The target was a DUF2383 domain-containing protein.

Its sequence: MPDDTKEILQTLIETCRDGETGYLHAASVARDSELKSYFQQQSLERARFRAELTDAITRLGELDPRTSGSSAAVLHRAWFELKDDLGGGDHTLLESVEQGEDSAKHTYESALETKLPAVIDDLVRNQYASVKAAHDRVRKSRDEKAA

The starting minibinder: SAEERRNARIDRLTGIARIAVIAAGAVTARLGADKKVVKPQLEFLLGIVEDLIELTKKIKKLAKNNPDGYAQVDDLEQTLKADAEIIKELIKAK

Modelled complex:
């Protein structure tokens, strides 16, 4: 049903907006300059994914998709800010980012278990590949900081 | 003074924690009403809420000589614990 496709796209739009703001905040607190640059790039990539999904849902006739700020974005910002003050350096930051990327990865996987129109399915699969790659790279970076 | 800086830090952290608790409650309610929510979303939220509980305990430790700050953060901790129980039941139903 088209309604299922619209709901899945809206869930992914929220996921990407959370990733966009989460990576932006992670970049602001990261100590390692290479990690900071990577997080900035990932924030921009998630913003691009959100725009692509917004375009897709608009083409399905959704005139006012749920793309505005959410309580999840506020929660993630406050959570990272507390961890920066009370937790510690880049290893702890990478643990939090990895947790968020793991959730995003599985949300994309759940969306792909649904029968989506071919154009939408191709878009989501391409974004998923990037989300999975980011998840794997963040996990690797976390493990390297543990040493 | 060091005491003034410590109390200012406690006030700032308590304010951020209050924002986090309000937002966590809102996300919990939204996901709880969403029949299409998937288990990984709930598990991620639970992880954040449980981490926030540990962070509020750290703030309480800093505030042991600040009874008003301690009491405020203790209330926030209890709210988070209630949210965690709600999220666990939502996961169990999936």
């Amino acid at each position: 049903m088209p309604d299922d496709t619209k709901e899945i796209l809206q869930t992914l739009i929220e996921t990407c907006r959370d990733g966009e703001t989460g990576y932006l905040h992670a970049a602001s607190v990261a100590r390692d300059s290479e990690l900071k640059s990577y997080f900035q790039q990932q924030s921009l990539e998630r913003a691009r994914f959100r725009a692509e999904l917004t375009d897709a849902i608009t083409r399905l006739g959704e005139l006012d998709p749920r793309t505005s700020g959410s309580s999840a974005a506020v929660l993630h910002r406050a959570w990272f800010e507390l961890k920066d003050d009370l937790g510690g350096g880049d290893h702890t930051l990478l643990e939090s980012v990895e947790q968020g990327e793991d959730s995003a990865k599985h949300t994309y996987e759940s969306a792909l278990e649904t029968k989506l129109p071919a154009v939408i399915d191709d878009l989501v699969r391409n974004q998923y590949a990037s989300v999975k790659a980011a998840h794997d790279r963040v996990r690797k970076s976390r493990d390297e900081k543990a040493a | 003074s060091a005491e003034e800086r410590r109390n200012a830090r406690i006030d700032r952290l308590t304010g951020i924690a209050r924002i986090a608790v309000i937002a966590a409650g809102a996300v919990t309610a939204r996901l709880g009403a969403d029949k299409k929510v998937v288990k990984p979303q709930l598990e991620f939220l639970l992880g954040i809420v449980e981490d926030l509980i540990e962070l509020t305990k750290k703030i309480k430790k800093l505030a042991k000589n600040n009874p008003d700050g301690y009491a405020q953060v203790d209330d926030l901790e209890q709210t988070l614990k209630a949210d965690a129980e709600i999220i666990k039941e939502l996961i169990k139903a999936k």

Every structure and outcome here was computed from models of the binding interface, and none was measured.

The first variant combined L31F and K36Y, and it was predicted to come out ahead of the starting design. In the binder's loop, Tyr36 gave up the lysine's salt bridge to target Asp4 but still rested against target Glu7. On helix 1, Phe31 just reached target Glu14, where leucine had made no lasting contact. The broad aromatic rings may have covered this edge better, though we could not separate their effects. This variant became the current lead.

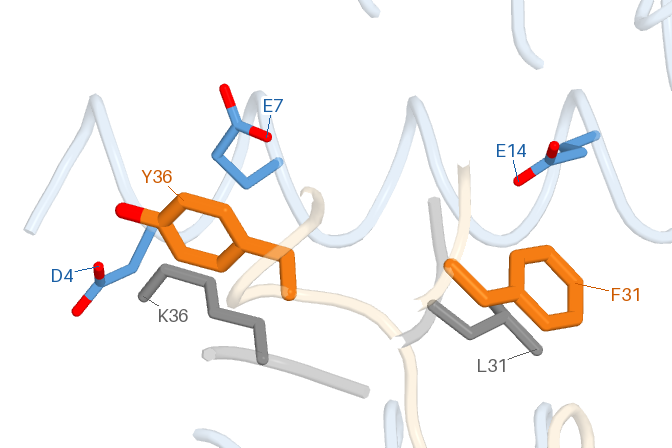
K36Y and L31F, with old side chains in gray, new ones in orange, and target Asp4, Glu7 and Glu14 in blue. Dashes in these pictures mark polar contacts in a single prediction; a bond that most other predictions lack is treated as absent in the text.

Between the current lead and a variant carrying Y36R and P40T, the better predicted binder was the lead, by a wide margin. Arg36 did form a salt bridge with target Glu7. On helix 2, however, Pro40 had lain against target His106 and made a backbone hydrogen bond to target Ser103, while Thr40 lost the bond and only grazed the histidine. Binder Phe44 also left target Trp79. A new charge pair apparently could not make up for a disturbed helix.

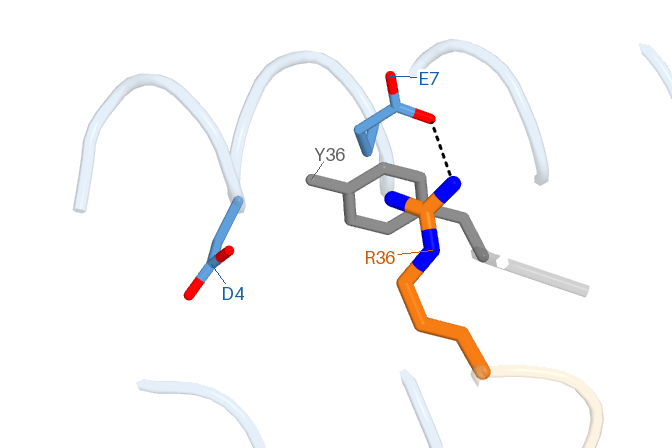
Y36R with target Asp4 and Glu7.

When P40Y and I48L were introduced on helix 2, the modelled complex was weaker. Leu48 met target Leu75 and Trp79, just as isoleucine had. Tyr40 stayed against target His106, but the backbone bond to target Ser103 disappeared again, along with the contact between binder Phe44 and target Trp79. That repetition suggested that proline's rigid ring helped seat the helix, although neither variant replaced it alone.

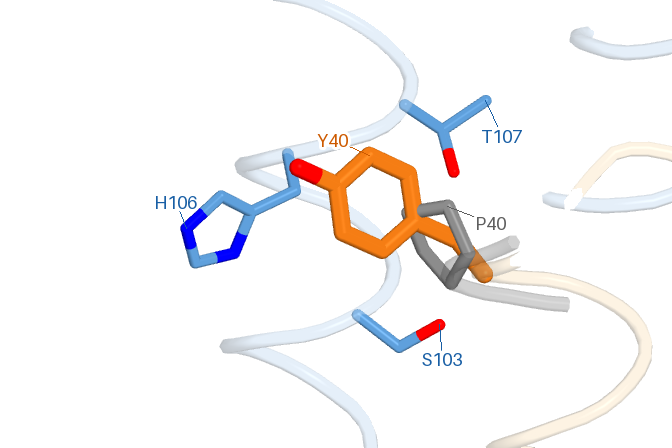
P40Y with target Ser103, His106 and Thr107.

Tested by itself, Q41E was predicted to fall behind the current lead. Gln41, on helix 2, had brushed target Thr11, Glu14, Ser103 and Thr107. Glutamate made similarly faint contacts, with target Thr15 taking the place of Glu14. Since the two side chains are nearly the same size, the likely cost was a negative charge placed near an acidic target residue.

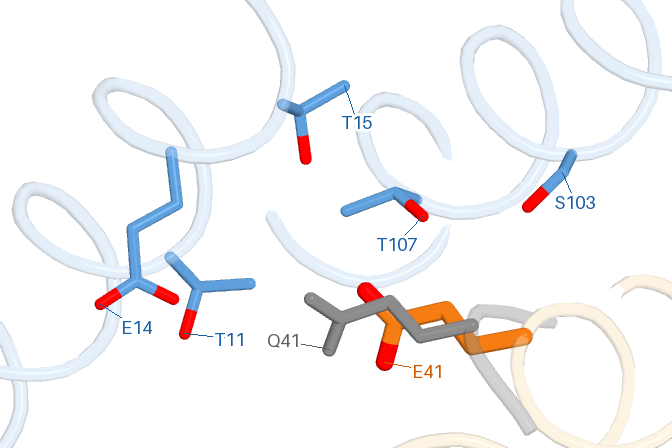
Q41E with target Thr11, Glu14, Thr15, Ser103 and Thr107.

Of the current lead and the variant with A23L and F44Y, the lead was expected to bind far better. Leu23 on helix 1 kept alanine's partners, target Val74 and Leu75. On helix 2, Phe44 had nestled against target Trp79, Gln99, Gly100 and Ser103, whereas Tyr44 left the first two and hydrogen-bonded to target His76. Binder Ile16, Pro40 and Lys58 lost interactions too. Either the added hydroxyl or the bulkier leucine could have shifted the binder.

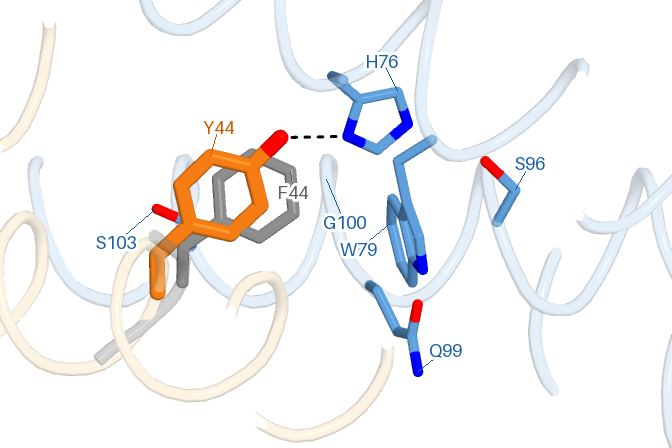
F44Y with target His76, Trp79, Ser96, Gln99, Gly100 and Ser103.

With A23V and A24G in place, the computed complex was much weaker. Both alanines on helix 1 had touched target Leu75, and Ala23 also met target Val74. The variant could not be placed reliably on the target, so we had no new contacts to interpret. Branched valine and flexible glycine both suit a helix less well than alanine, which offered one possible explanation.

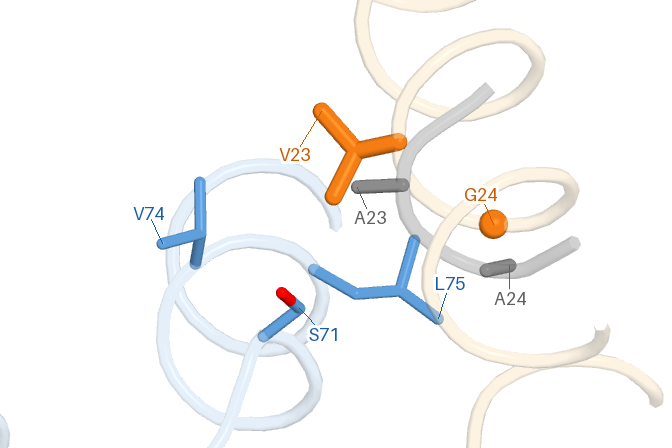
A23V and A24G with target Ser71, Val74 and Leu75.

The single substitution V27E, further along helix 1, was predicted to finish ahead of the current lead. Valine had sat against target Ser71 and Ala72. Glutamate preserved both contacts and added a hydrogen bond to the serine, probably giving this polar spot a partner that a hydrocarbon side chain could not supply. Glu27 was carried forward.

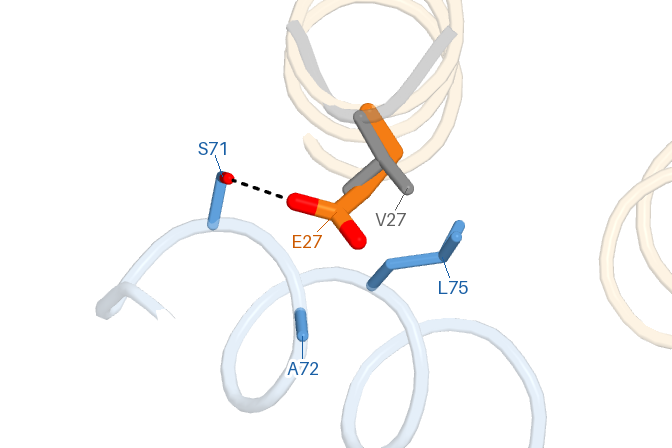
V27E with target Ser71, Ala72 and Leu75.

Set beside a variant with F31V and F44L, the current lead was the better binder in the models. Val31 lost the light touch on target Glu14, and binder Arg30 lost its salt bridge to the same residue. Leu44 still met target Gln99, Gly100 and Ser103 but no longer reached target Trp79. Although binder Glu27 gained a hydrogen bond to the backbone of target Ala72, the smaller side chains seemed to leave the interface underfilled.

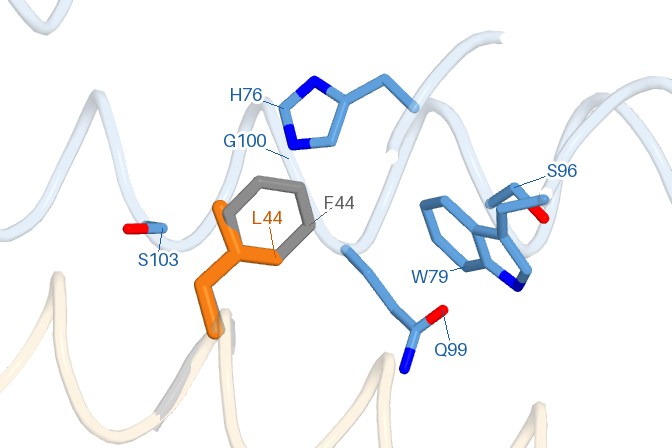
F44L with target His76, Trp79, Ser96, Gln99, Gly100 and Ser103.

When L13Q was introduced on helix 1, predicted binding was about the same, and the lead stayed. Leucine had leaned on target Asp85 and Leu86, while glutamine hydrogen-bonded to that aspartate and touched target Leu82 and Leu86. Meanwhile, binder Arg9 lost its hold on the aspartate, and binder Lys58 left target Leu86. Gains and losses appeared to cancel.

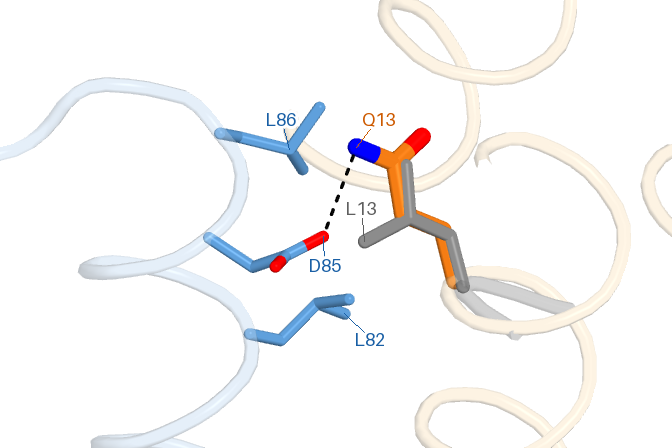
L13Q with target Leu82, Asp85 and Leu86.

A variant pairing F31L with D34N was expected to come out roughly level with the current lead, and it was not kept. Asn34 removed a negative charge from the binder's loop near target Glu14, while Leu31 gave up the faint contact there. Binder Glu27 also fitted less closely against target Ser71. Relief from repulsion may have offset these losses, or neither substitution mattered much.

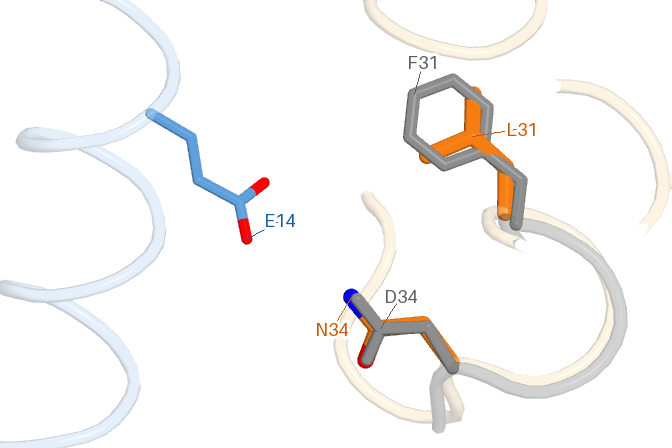
D34N and F31L with target Glu14.

Between the current lead and the variant with E27T and P40Y, the stronger predicted binder was the lead. Thr27 made hydrogen bonds to target Ser71 and the backbone of target Ala72, so that patch still had a polar partner. Tyr40 again lacked proline's backbone bond to target Ser103, and binder Leu55 slipped off target Lys83. Losing the proline was a plausible cause, though threonine could have contributed.

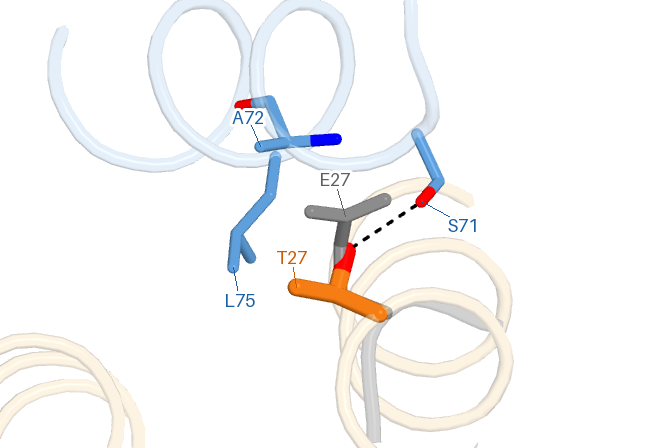
E27T with target Ser71, Ala72 and Leu75.

Introducing E27S and L55W made the modelled complex far weaker. Ser27 hydrogen-bonded to target Ser71 and Ala72 but lacked glutamate's close packing. On helix 2, Leu55 had met target Lys83 and Leu86, whereas Trp55 lay against target Trp79, Leu82 and Leu86. Binder Arg9 and Pro40 lost hydrogen bonds, and binder Phe44 parted from target Trp79. Such scattered losses suggested that the large indole ring had displaced the binder, although it was never tested alone.

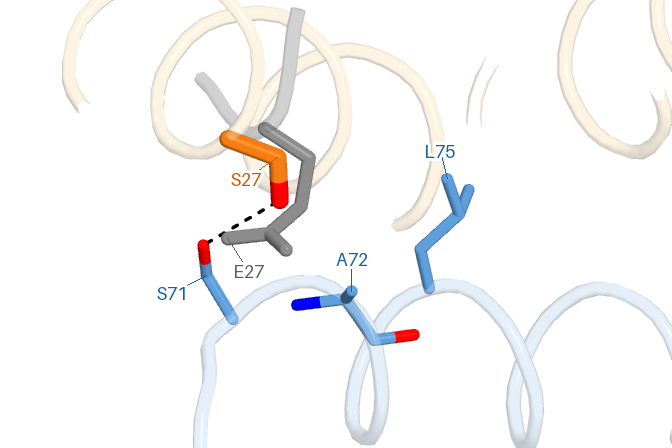
E27S with target Ser71, Ala72 and Leu75.

On its own, I16F was predicted to run about level with the current lead. Isoleucine on helix 1 had contacted target Ala78 and Leu82, and phenylalanine extended that reach to target Glu81. A salt bridge also appeared between binder Asp34 and target Arg66. There seemed to be room for a ring but no clear benefit, so Ile16 stayed.

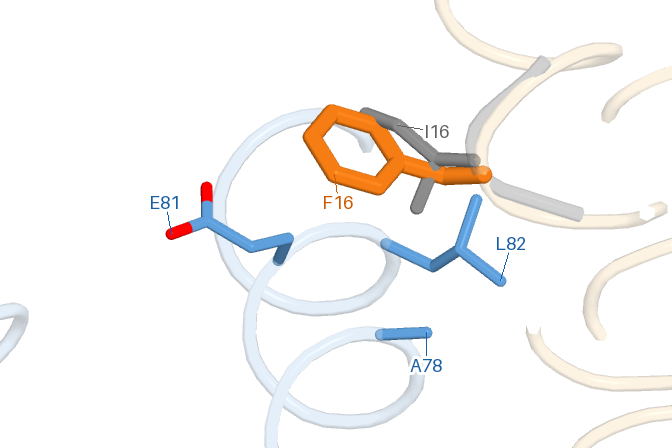
I16F with target Ala78, Glu81 and Leu82.

Of the current lead and the A17K variant, the lead was computed to bind much better. Ala17 on helix 1 had only skimmed target Leu82, and lysine found no stable partner. Contacts shifted along the helix: some formed, but binder Arg9 and Leu13 lost interactions with target Asp85, and binder Ala23 left target Val74. A long, charged side chain probably fitted poorly in this nonpolar space.

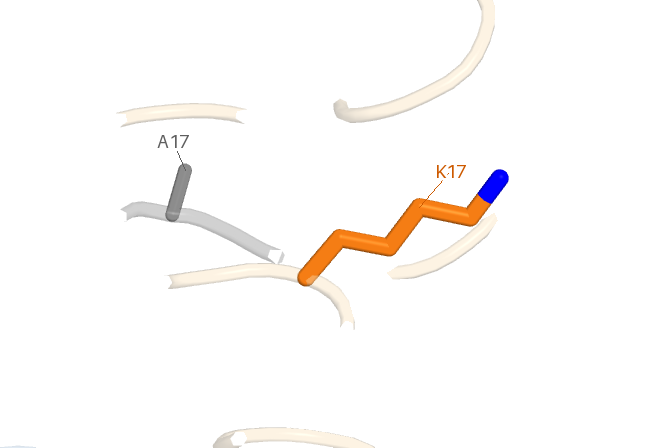
A17K, with the old binder laid onto the new pose and no target residue near enough to draw.

When L52I was made on helix 2, the predicted complex was essentially no different in strength. Both isomers rested on target Trp79, and binder Ile16 picked up a contact with target Glu81. The tryptophan seemed to accept either hydrophobic shape, and the lead was unchanged.

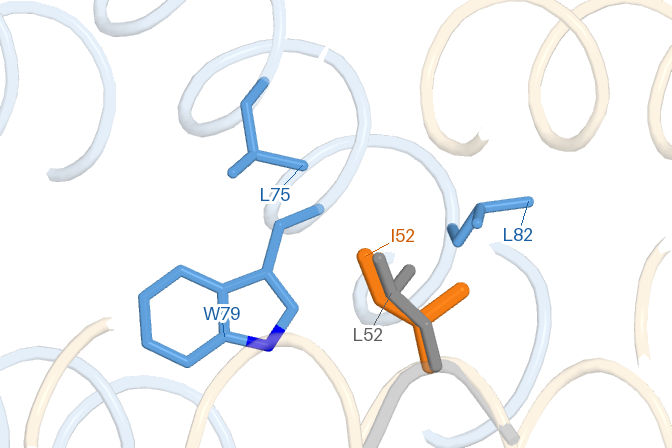
L52I with target Leu75, Trp79 and Leu82.

Tested together, I19R and L52V were predicted to come out ahead of the current lead. Ile19 on helix 1 had scarcely reached target Val74 and Ala78, whereas arginine formed a salt bridge with target Glu81, which binder Ile16 now touched as well. The shorter Val52 exchanged firm contact with target Trp79 for glancing contacts with that ring and target Leu82. The salt bridge looked the likelier source of the gain, but it was not isolated. Both substitutions entered the lead.

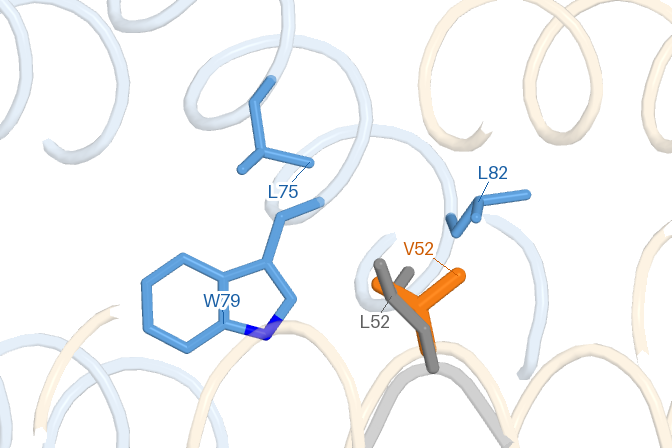
L52V with target Leu75, Trp79 and Leu82.

Compared with a variant carrying L13R and F31N, the current lead was by far the better predicted binder. Arg13 formed a salt bridge with target Asp85 and stayed against target Leu86, while position 31 had no consistent contact before or after. Binder Arg9 lost its hydrogen bond to the backbone of target Asp85, and binder Phe44 lost target Trp79, although other contacts formed. Crowding another positive charge beside binder Arg9 and Arg12 may have hurt, but the contacts did not fully explain so large a drop.

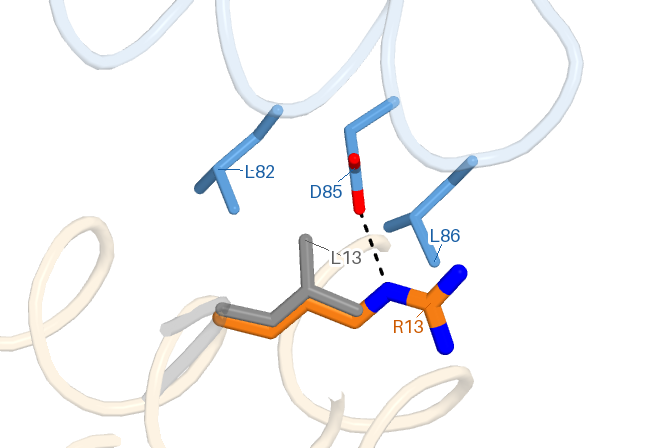
L13R with target Leu82, Asp85 and Leu86.

When V52L and L55S were introduced on helix 2, the modelled complex was tighter. The restored Leu52 settled back against target Trp79. Leu55 had touched target Leu82, Lys83 and Leu86, and serine kept only the first. Fuller packing on the tryptophan may have helped, as may less bulk one turn away, but the two could not be told apart. Both were kept.

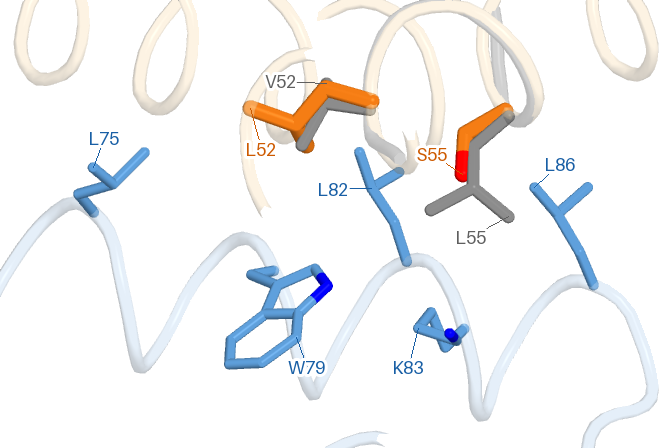
L55S and V52L with target Leu75, Trp79, Leu82, Lys83 and Leu86.

That variant was the best overall, and it was predicted to bind far better than the starting design. It carried I19R, V27E, L31F, K36Y and L55S, with position 52 back at its original leucine.

The final sequence: SAEERRNARIDRLTGIARRAVIAAGAETARFGADKYVVKPQLEFLLGIVEDLIESTKKIKKLAKNNPDGYAQVDDLEQTLKADAEIIKELIKAK

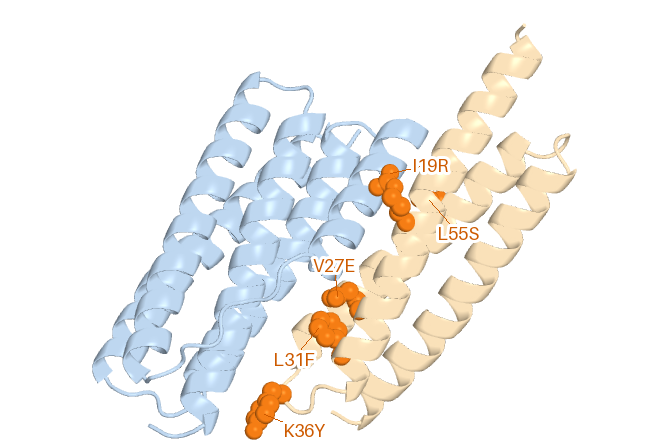
The final complex, with the target in pale blue, the binder in pale orange, and side chains that differ from the start as orange spheres.

So what did this target want from a binder? The predictions favored a hydrophobic face spread over two helices. Binder Leu13, Ile16, Ala23 and Ala24 followed the target from Val74 to Leu86, while binder Phe44, Ile48 and Leu52 gathered around target Trp79. Binder Asp51, never varied, hydrogen-bonded to that tryptophan and paired with target Lys83, and binder Lys58 and Ile59 covered target Leu86.

Around this core, the models favored matched polar partners: binder Glu27 for target Ser71, and binder Arg12, Arg19 and Arg30 for target Asp85, Glu81 and Glu14, respectively. The best design also held proline at binder position 40, tyrosine at 36 and a small serine at 55.

The clearest things to avoid in the binder were lysine at 17 and glutamate at 41, each tested alone. Paired substitutions also argued against replacing Pro40, Phe44 or the alanines at 23 and 24, and against arginine at 13 or tryptophan at 55. Above all, the predictions favored adding a hydrogen bond or salt bridge only where the rest of the interface stayed largely in place.